A binder for this site on Cmr5, a protein of the type III-B CRISPR module from Euryarchaeota, has to cover exposed leucine and aromatic side chains while accommodating the charged groups beside them. Burying the greasy surface pays, but stripping water from a charge without offering it a partner costs. The binder here is a nanobody. None of its versions was made or assayed, so all structures and effects on binding are predictions.

Target sequence: MEDWIRNIGEYLSYLVDETFEEYAYDIVDSIAKARTPEELLEGVYKALRLAPKLQKKAEEKGCIFVKPSPRDLEAFENAVNGLSNPKDLRKLAVSLALWAFAYWNHCPKKEKEIEGGEE

Starting nanobody: QVQLVESGGGMVQPGGSLRLSCAASGFTSYSEAMSWVRRAPGKGPEWVSVIVVALGLTSYADSVEGRFTISRDNAKNTLYLQMNSLKPEDTALYYCARGWPGSPDGSDYWGQGTQVTVSS

Backbone model:
């Protein structure tokens, strides 16, 4: 049931991975610091509006591109709108932001370049 | 290529303090999460703390919040864990890791760990 948190966080990882050149740390930062349901929803949807640019960049780099499913987004919206406790909202917001910084191996060719390998 | 080397463990009495270090090489950790994970005897891994320097974000497991402090020296590419008010239940092998420790693939970046033993 919590797979949607991980799936959204995985998508957010594209915003903080220098490989994809969007460098939208400010969007992920706004998610981590969200204090209201509206701020958290706005942050995630702002991030999702970058999907066409991120997909194009992923294709250019030979990287895997994954985005949340409609079911993931529905679960996210239901969870956020059902929260009444500010501490629970902040825990969710921090969890989403932290999953963006988990280790995601989207670009095996890029990993080789970092380690001195060929593309 | 990525290497993580933990140090600073030892034996201390309850109430004591230790500072763990993790020397990192093969990547720049400013824009990534770095974390501490521990494994107590006979138990699976437990996330202890995480830092994301780019966001000014730190987070702690409930069991250590208020007692442990994670920090990062970017110039030395070194992660620290300051452990105060140590308890016997903090006895464990402590590892640093690249990334948020909820990732199933994060274990490939763990070093050998540094042992912390808290006993009378």

Numbering runs sequentially along each chain, not by an antibody scheme. At the start, CDR1 and CDR2 lie over the target's Tyr25, Asp29, Leu98 and Phe101, all in helices, while CDR3 follows the target from Leu98 and Trp99 out to Ala102 and Tyr103 in a loop.

The first mutant combines S31R, E32Y and V52A. The nanobody's Ser31 rests on target Tyr25, while its Val52 sits against target Phe101, a ring that its Glu32 only grazes. The combination is expected to reduce affinity. No reliable binding pose emerges, so the contacts cannot show whether added bulk in CDR1 or lost bulk in CDR2 is responsible.

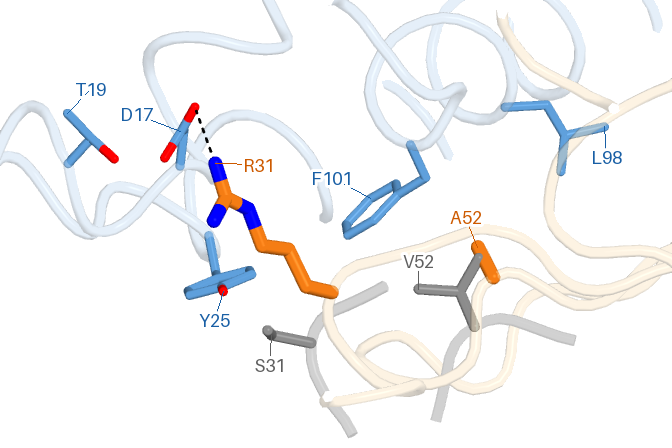
S31R and V52A near target Tyr25, Leu98 and Phe101, with old side chains in gray, new ones in orange and target residues in blue. Here and below, any dashes link polar atoms that lie close in one sampled model; only those that persist from model to model count as bonds in the text.

Returning to the starting design, L55R replaces a CDR2 leucine lying against target Asp29 and Phe101, and G99S alters a glycine that skims the same ring. A large reduction in affinity is expected, and the complex cannot be modelled with confidence. Arginine might in principle pair with the aspartate, but it may be a poor substitute for leucine beside the phenylalanine. The serine could also contribute.

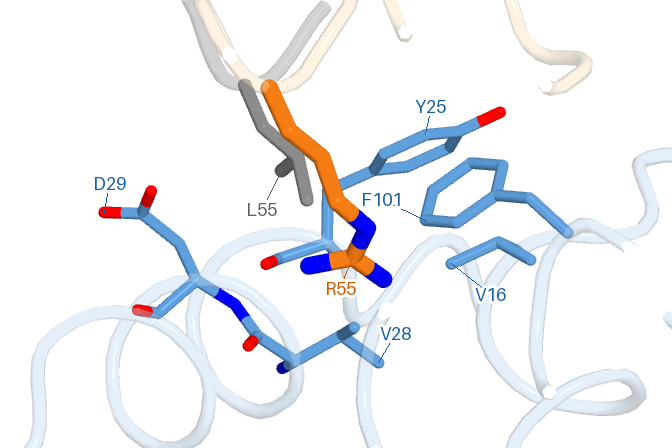
L55R laid onto the earlier design's pose, near target Tyr25, Asp29 and Phe101.

G26A, S31N and L57F come together next. Binder Gly26 has no lasting contact, Ser31 meets target Tyr25, and Leu57 leans on target Leu98. These mutations are expected to reduce affinity sharply. Their new contacts are uncertain, though a rigid phenyl ring could be awkward where two leucines previously met.

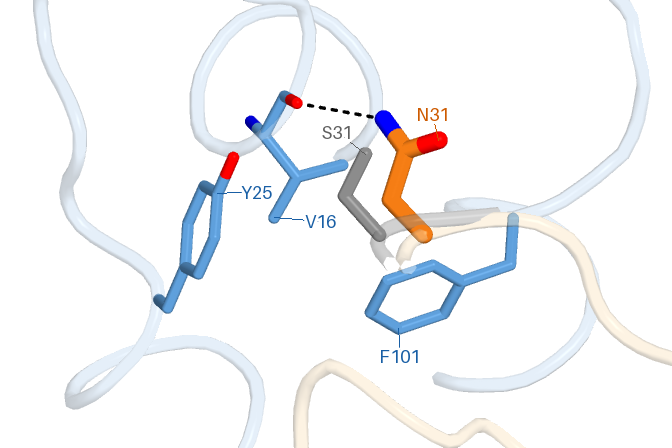
S31N with target Val16, Tyr25 and Phe101.

Another mutant takes just E32Y and V52A, changing the glutamate that brushes target Phe101 and the valine that presses on it. Predicted affinity falls far below that of the starting design, with no dependable pose. The first mutant differed only in having S31R and lost less, which hints that the arginine helps in this background.

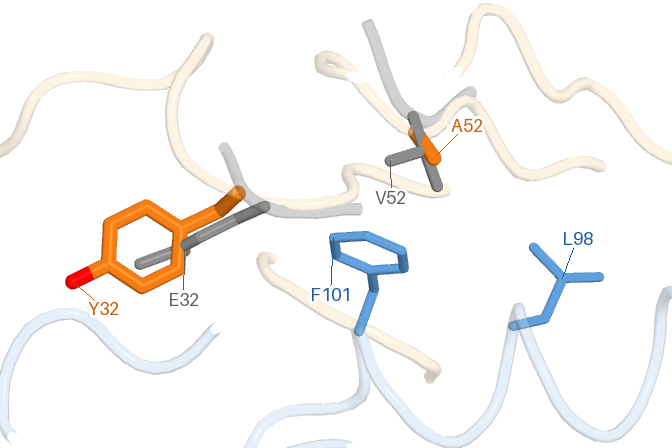
V52A and E32Y beside target Leu98 and Phe101.

In CDR3, W100K is paired with S103V. Binder Trp100 spans target Leu98, Trp99 and Ala102, and its backbone hydrogen-bonds to that of target Phe101. Binder Ser103 lightly touches target Trp99 and Ala102. The pair is expected to reduce affinity. Neither new residue can be placed securely, but a slender, charged lysine would plausibly cover this nonpolar patch less well than an indole.

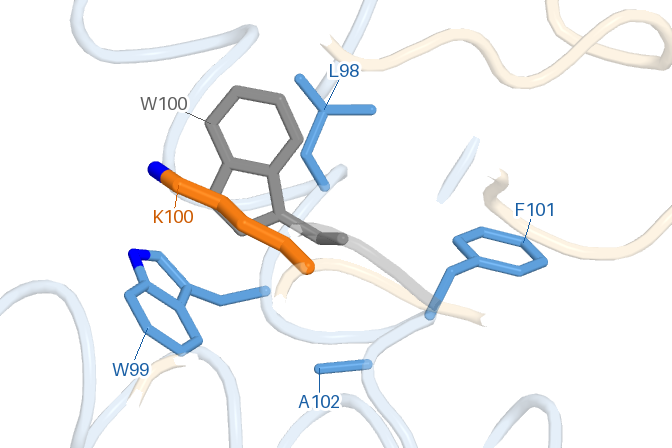
W100K with target Leu98, Trp99, Phe101 and Ala102.

W100Y puts a different residue at that same tryptophan, alongside D105G, which removes an aspartate at the fringe of target Tyr103. Affinity is expected to stay about the same, and the starting design remains the best design so far. The new tyrosine keeps the packing with target Leu98 and Trp99 and the backbone bond to Phe101, though not the contact with Ala102. The glycine makes no steady contact. A smaller aromatic ring apparently does most of the job.

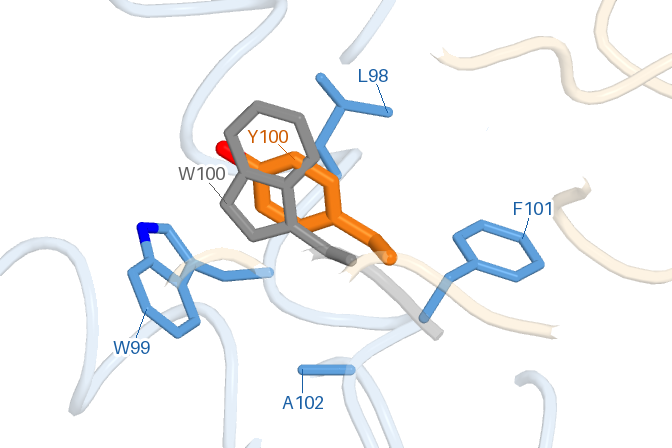
W100Y with target Leu98, Trp99, Phe101 and Ala102.

The next mutant carries L55M, S59M and Y109I. The original leucine contacts target Asp29 and Phe101, the serine just reaches target Leu98, and the tyrosine lies against target Tyr103. Here the expectation is reduced affinity, with the binding mode left unresolved. All the replacements are hydrophobic, so greasiness alone seems insufficient and shape may matter too.

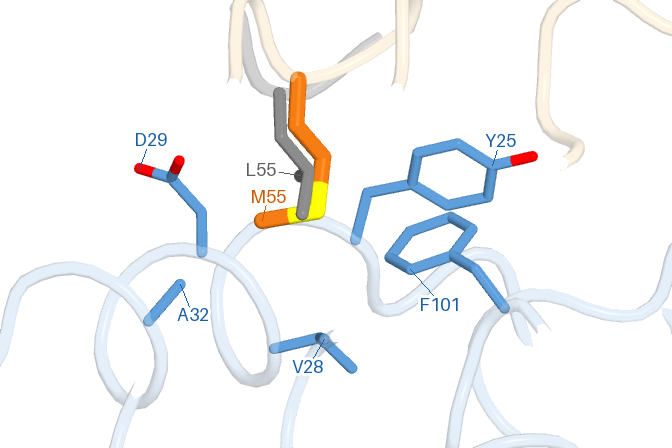
L55M among target Tyr25, Val28, Asp29, Ala32 and Phe101.

L57V shortens the leucine on target Leu98, while G102L and S103A change CDR3 residues that graze target Trp99 and, for the serine, Ala102. Together they are expected to reduce affinity greatly. With no trustworthy pose, the reasons are guesses: valine may fall short of its partner, or leucine may crowd a turn that glycine allowed.

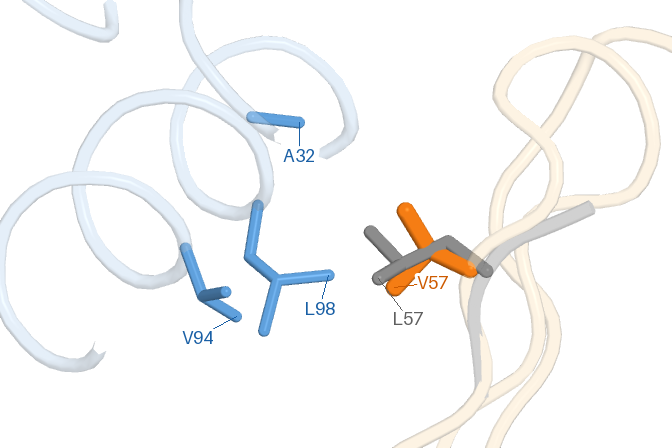
L57V laid onto the earlier design's pose, with target Ala32, Val94 and Leu98.

V50A, L55G and Y109Q affect, respectively, the valine on target Leu98, the leucine on target Asp29 and Phe101, and the tyrosine on target Tyr103. The predicted loss of affinity is large, and the nanobody finds no convincing position. Removing nonpolar surface from several parts of the interface at once is the likely cause, though the shares cannot be separated.

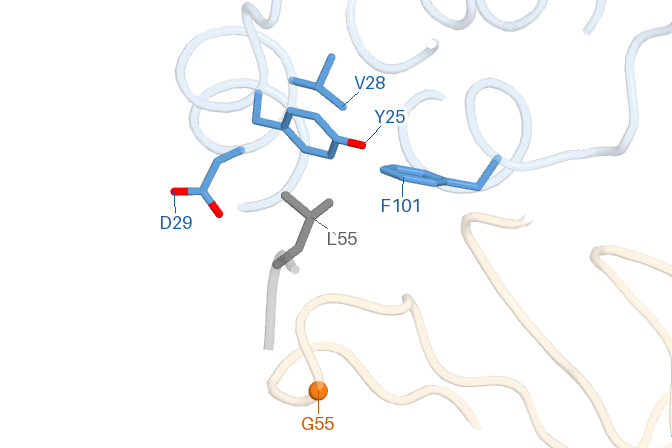
L55G superimposed on the earlier design's pose, near target Tyr25, Val28, Asp29 and Phe101.

S31K changes the serine on target Tyr25, and V52A and L55G trim CDR2 side chains that both touch target Phe101. This set is expected to reduce affinity substantially. The new arrangement is uncertain, but the phenylalanine would probably lose much of its cover, and any benefit from the lysine fails to compensate.

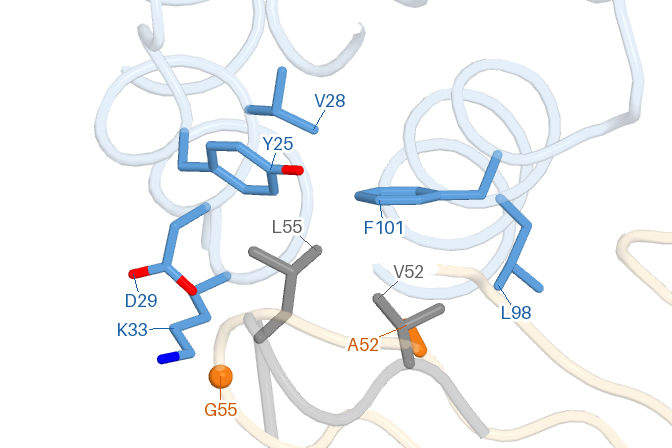
L55G and V52A laid onto the earlier design's pose, with target Asp29, Leu98 and Phe101.

S31R and E32Y now appear by themselves, replacing the serine on target Tyr25 and the glutamate at the edge of target Phe101. They are expected to enhance affinity, and this mutant becomes the best design so far. Binder Arg31 forms a salt bridge with target Glu18, and binder Tyr32 settles against target Tyr103. Elsewhere, the nanobody's Ala54 gains contact with target Phe101 and its Pro104 with target Ala102. Charge pairing and aromatic packing plausibly share the credit. The first mutant was this sequence plus V52A, which isolates that mutation as damaging, probably because alanine cannot fill the space against target Phe101.

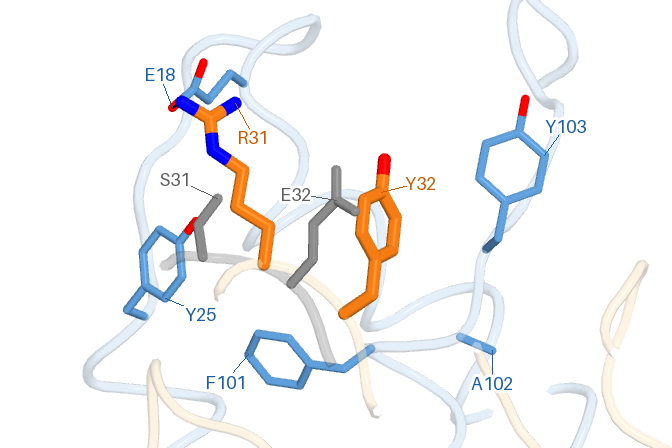
S31R and E32Y with target Glu18, Tyr25, Phe101 and Tyr103.

With both mutations carried forward, Y32W and R98G alter residues that each lie against target Tyr103. Relative to the best design so far, a steep reduction in affinity is expected. No clear pose results. The indole may be too large, or glycine may leave the target ring unsupported and loosen the base of CDR3.

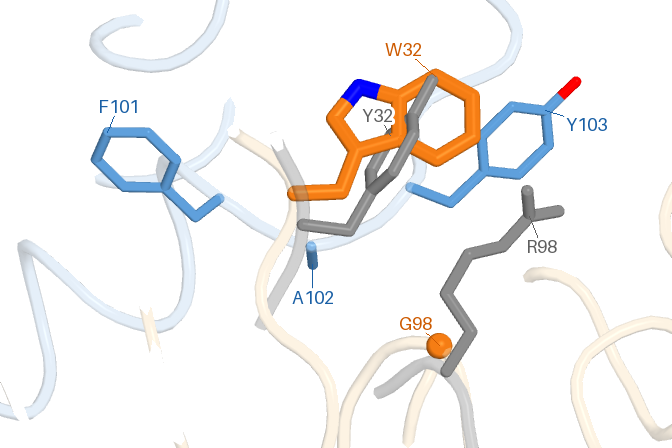
Y32W and R98G near target Phe101, Ala102 and Tyr103.

A related mutant uses Y32W and R98T at those same neighbors of target Tyr103 and adds G102Y, where glycine skims target Trp99. It too is expected to reduce affinity markedly, and its contacts are unresolved. Threonine with the added tyrosine offers no rescue, although the shared tryptophan prevents pinning the loss on the missing arginine.

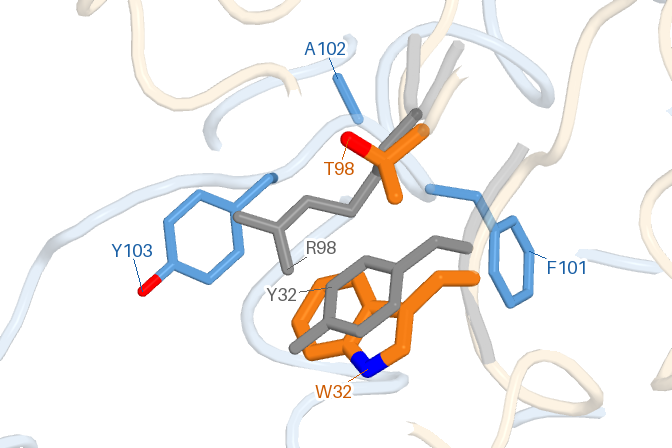
Y32W and R98T near target Phe101, Ala102 and Tyr103.

V52A is then combined with P101G and G102P, which swap a proline and a glycine in CDR3. The valine sits on target Phe101, the proline has no persistent partner, and the glycine brushes target Trp99. Predicted affinity drops heavily, without a credible pose. The earlier comparison makes V52A a suspect, but this mutant alone says little about the swap.

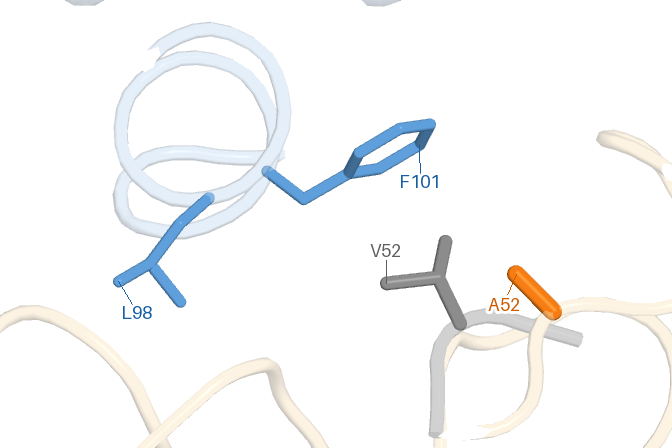
V52A beside target Leu98 and Phe101.

R98G, W100Y and D105N all fall in CDR3. In the best design so far, the arginine and aspartate both contact target Tyr103, and the tryptophan covers target Leu98, Trp99 and Ala102. The mutations are expected to reduce affinity severely, and the model offers no firm geometry. Since W100Y was tolerated in another setting, suspicion leans toward the changes around target Tyr103.

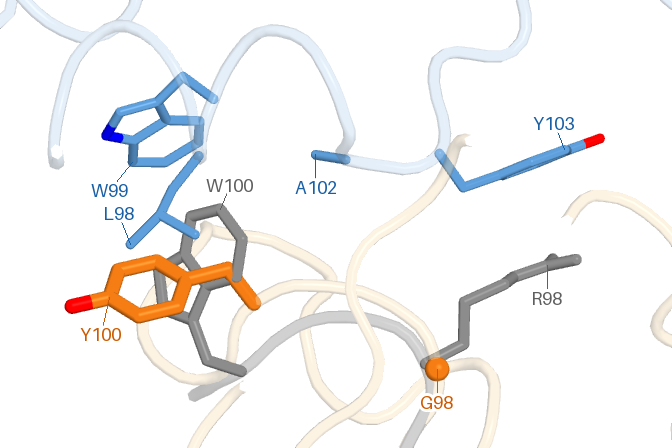
W100Y and R98G laid onto the earlier design's pose, with target Leu98, Trp99, Ala102 and Tyr103.

P101G and G102P are next joined by S107F. Of the old residues, only the glycine reaches the target, lightly, at Trp99, while the proline and serine lack steady contacts. This combination is expected to enhance affinity greatly, making it the best design so far. Binder Pro102 now lies against target Trp99, a favorable pairing of a proline ring with an indole. Binder Gly101 has no regular partner, and Phe107 merely grazes target Tyr103. That target tyrosine, however, gains a backbone-to-backbone hydrogen bond with binder Gly106 and packing from binder Asp108, while losing binder Tyr32. The nanobody's Arg31 gives up target Glu18, salt bridge included, for target Tyr25. The gain probably reflects a reseated CDR3, and no single mutation can claim it.

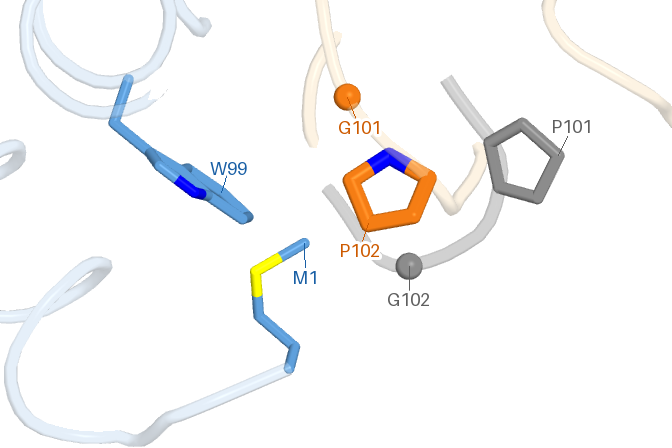
G102P and P101G with target Met1 and Trp99.

That mutant is the best overall. It carries S31R, E32Y, P101G, G102P and S107F, has a confidently modelled interface, and is expected to bind far more tightly than the starting nanobody.

Final sequence: QVQLVESGGGMVQPGGSLRLSCAASGFTSYRYAMSWVRRAPGKGPEWVSVIVVALGLTSYADSVEGRFTISRDNAKNTLYLQMNSLKPEDTALYYCARGWGPSPDGFDYWGQGTQVTVSS

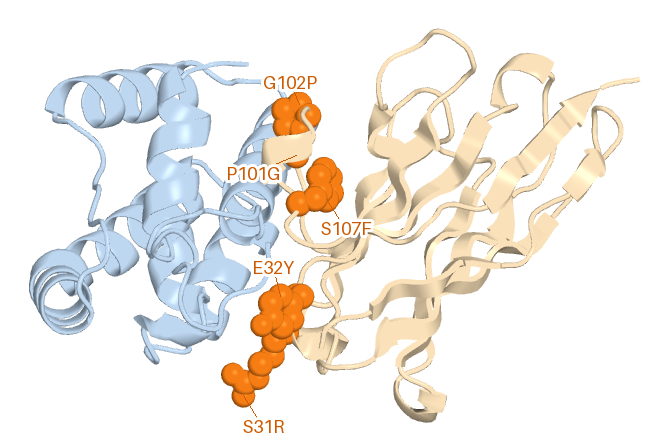
The final complex, with the target in pale blue, the nanobody in pale orange and side chains that differ from the start as orange spheres.

The predictions favor a binder that keeps a closely fitted aliphatic surface over the target's helices: Ala33, Val52 and Leu55 on target Phe101, Val50 and Leu57 on target Leu98, and Ala54 on target Tyr25. In CDR3 they favor an aromatic residue at position 100 over target Leu98 and Trp99, together with a loop that brings Pro102 to that tryptophan and the Gly106 backbone and Asp108 to target Tyr103. In CDR1 they favor arginine at 31 with tyrosine at 32. The arginine ends up on target Tyr23 and Tyr25 and the tyrosine on target Glu18, so their reach may matter more than any particular salt bridge. The clearest thing to avoid is shrinking binder Val52. On the weaker evidence of combined mutations, the predictions also discourage replacing the binder's Leu55, Leu57 or Arg98, enlarging position 32 to tryptophan, or putting lysine at position 100.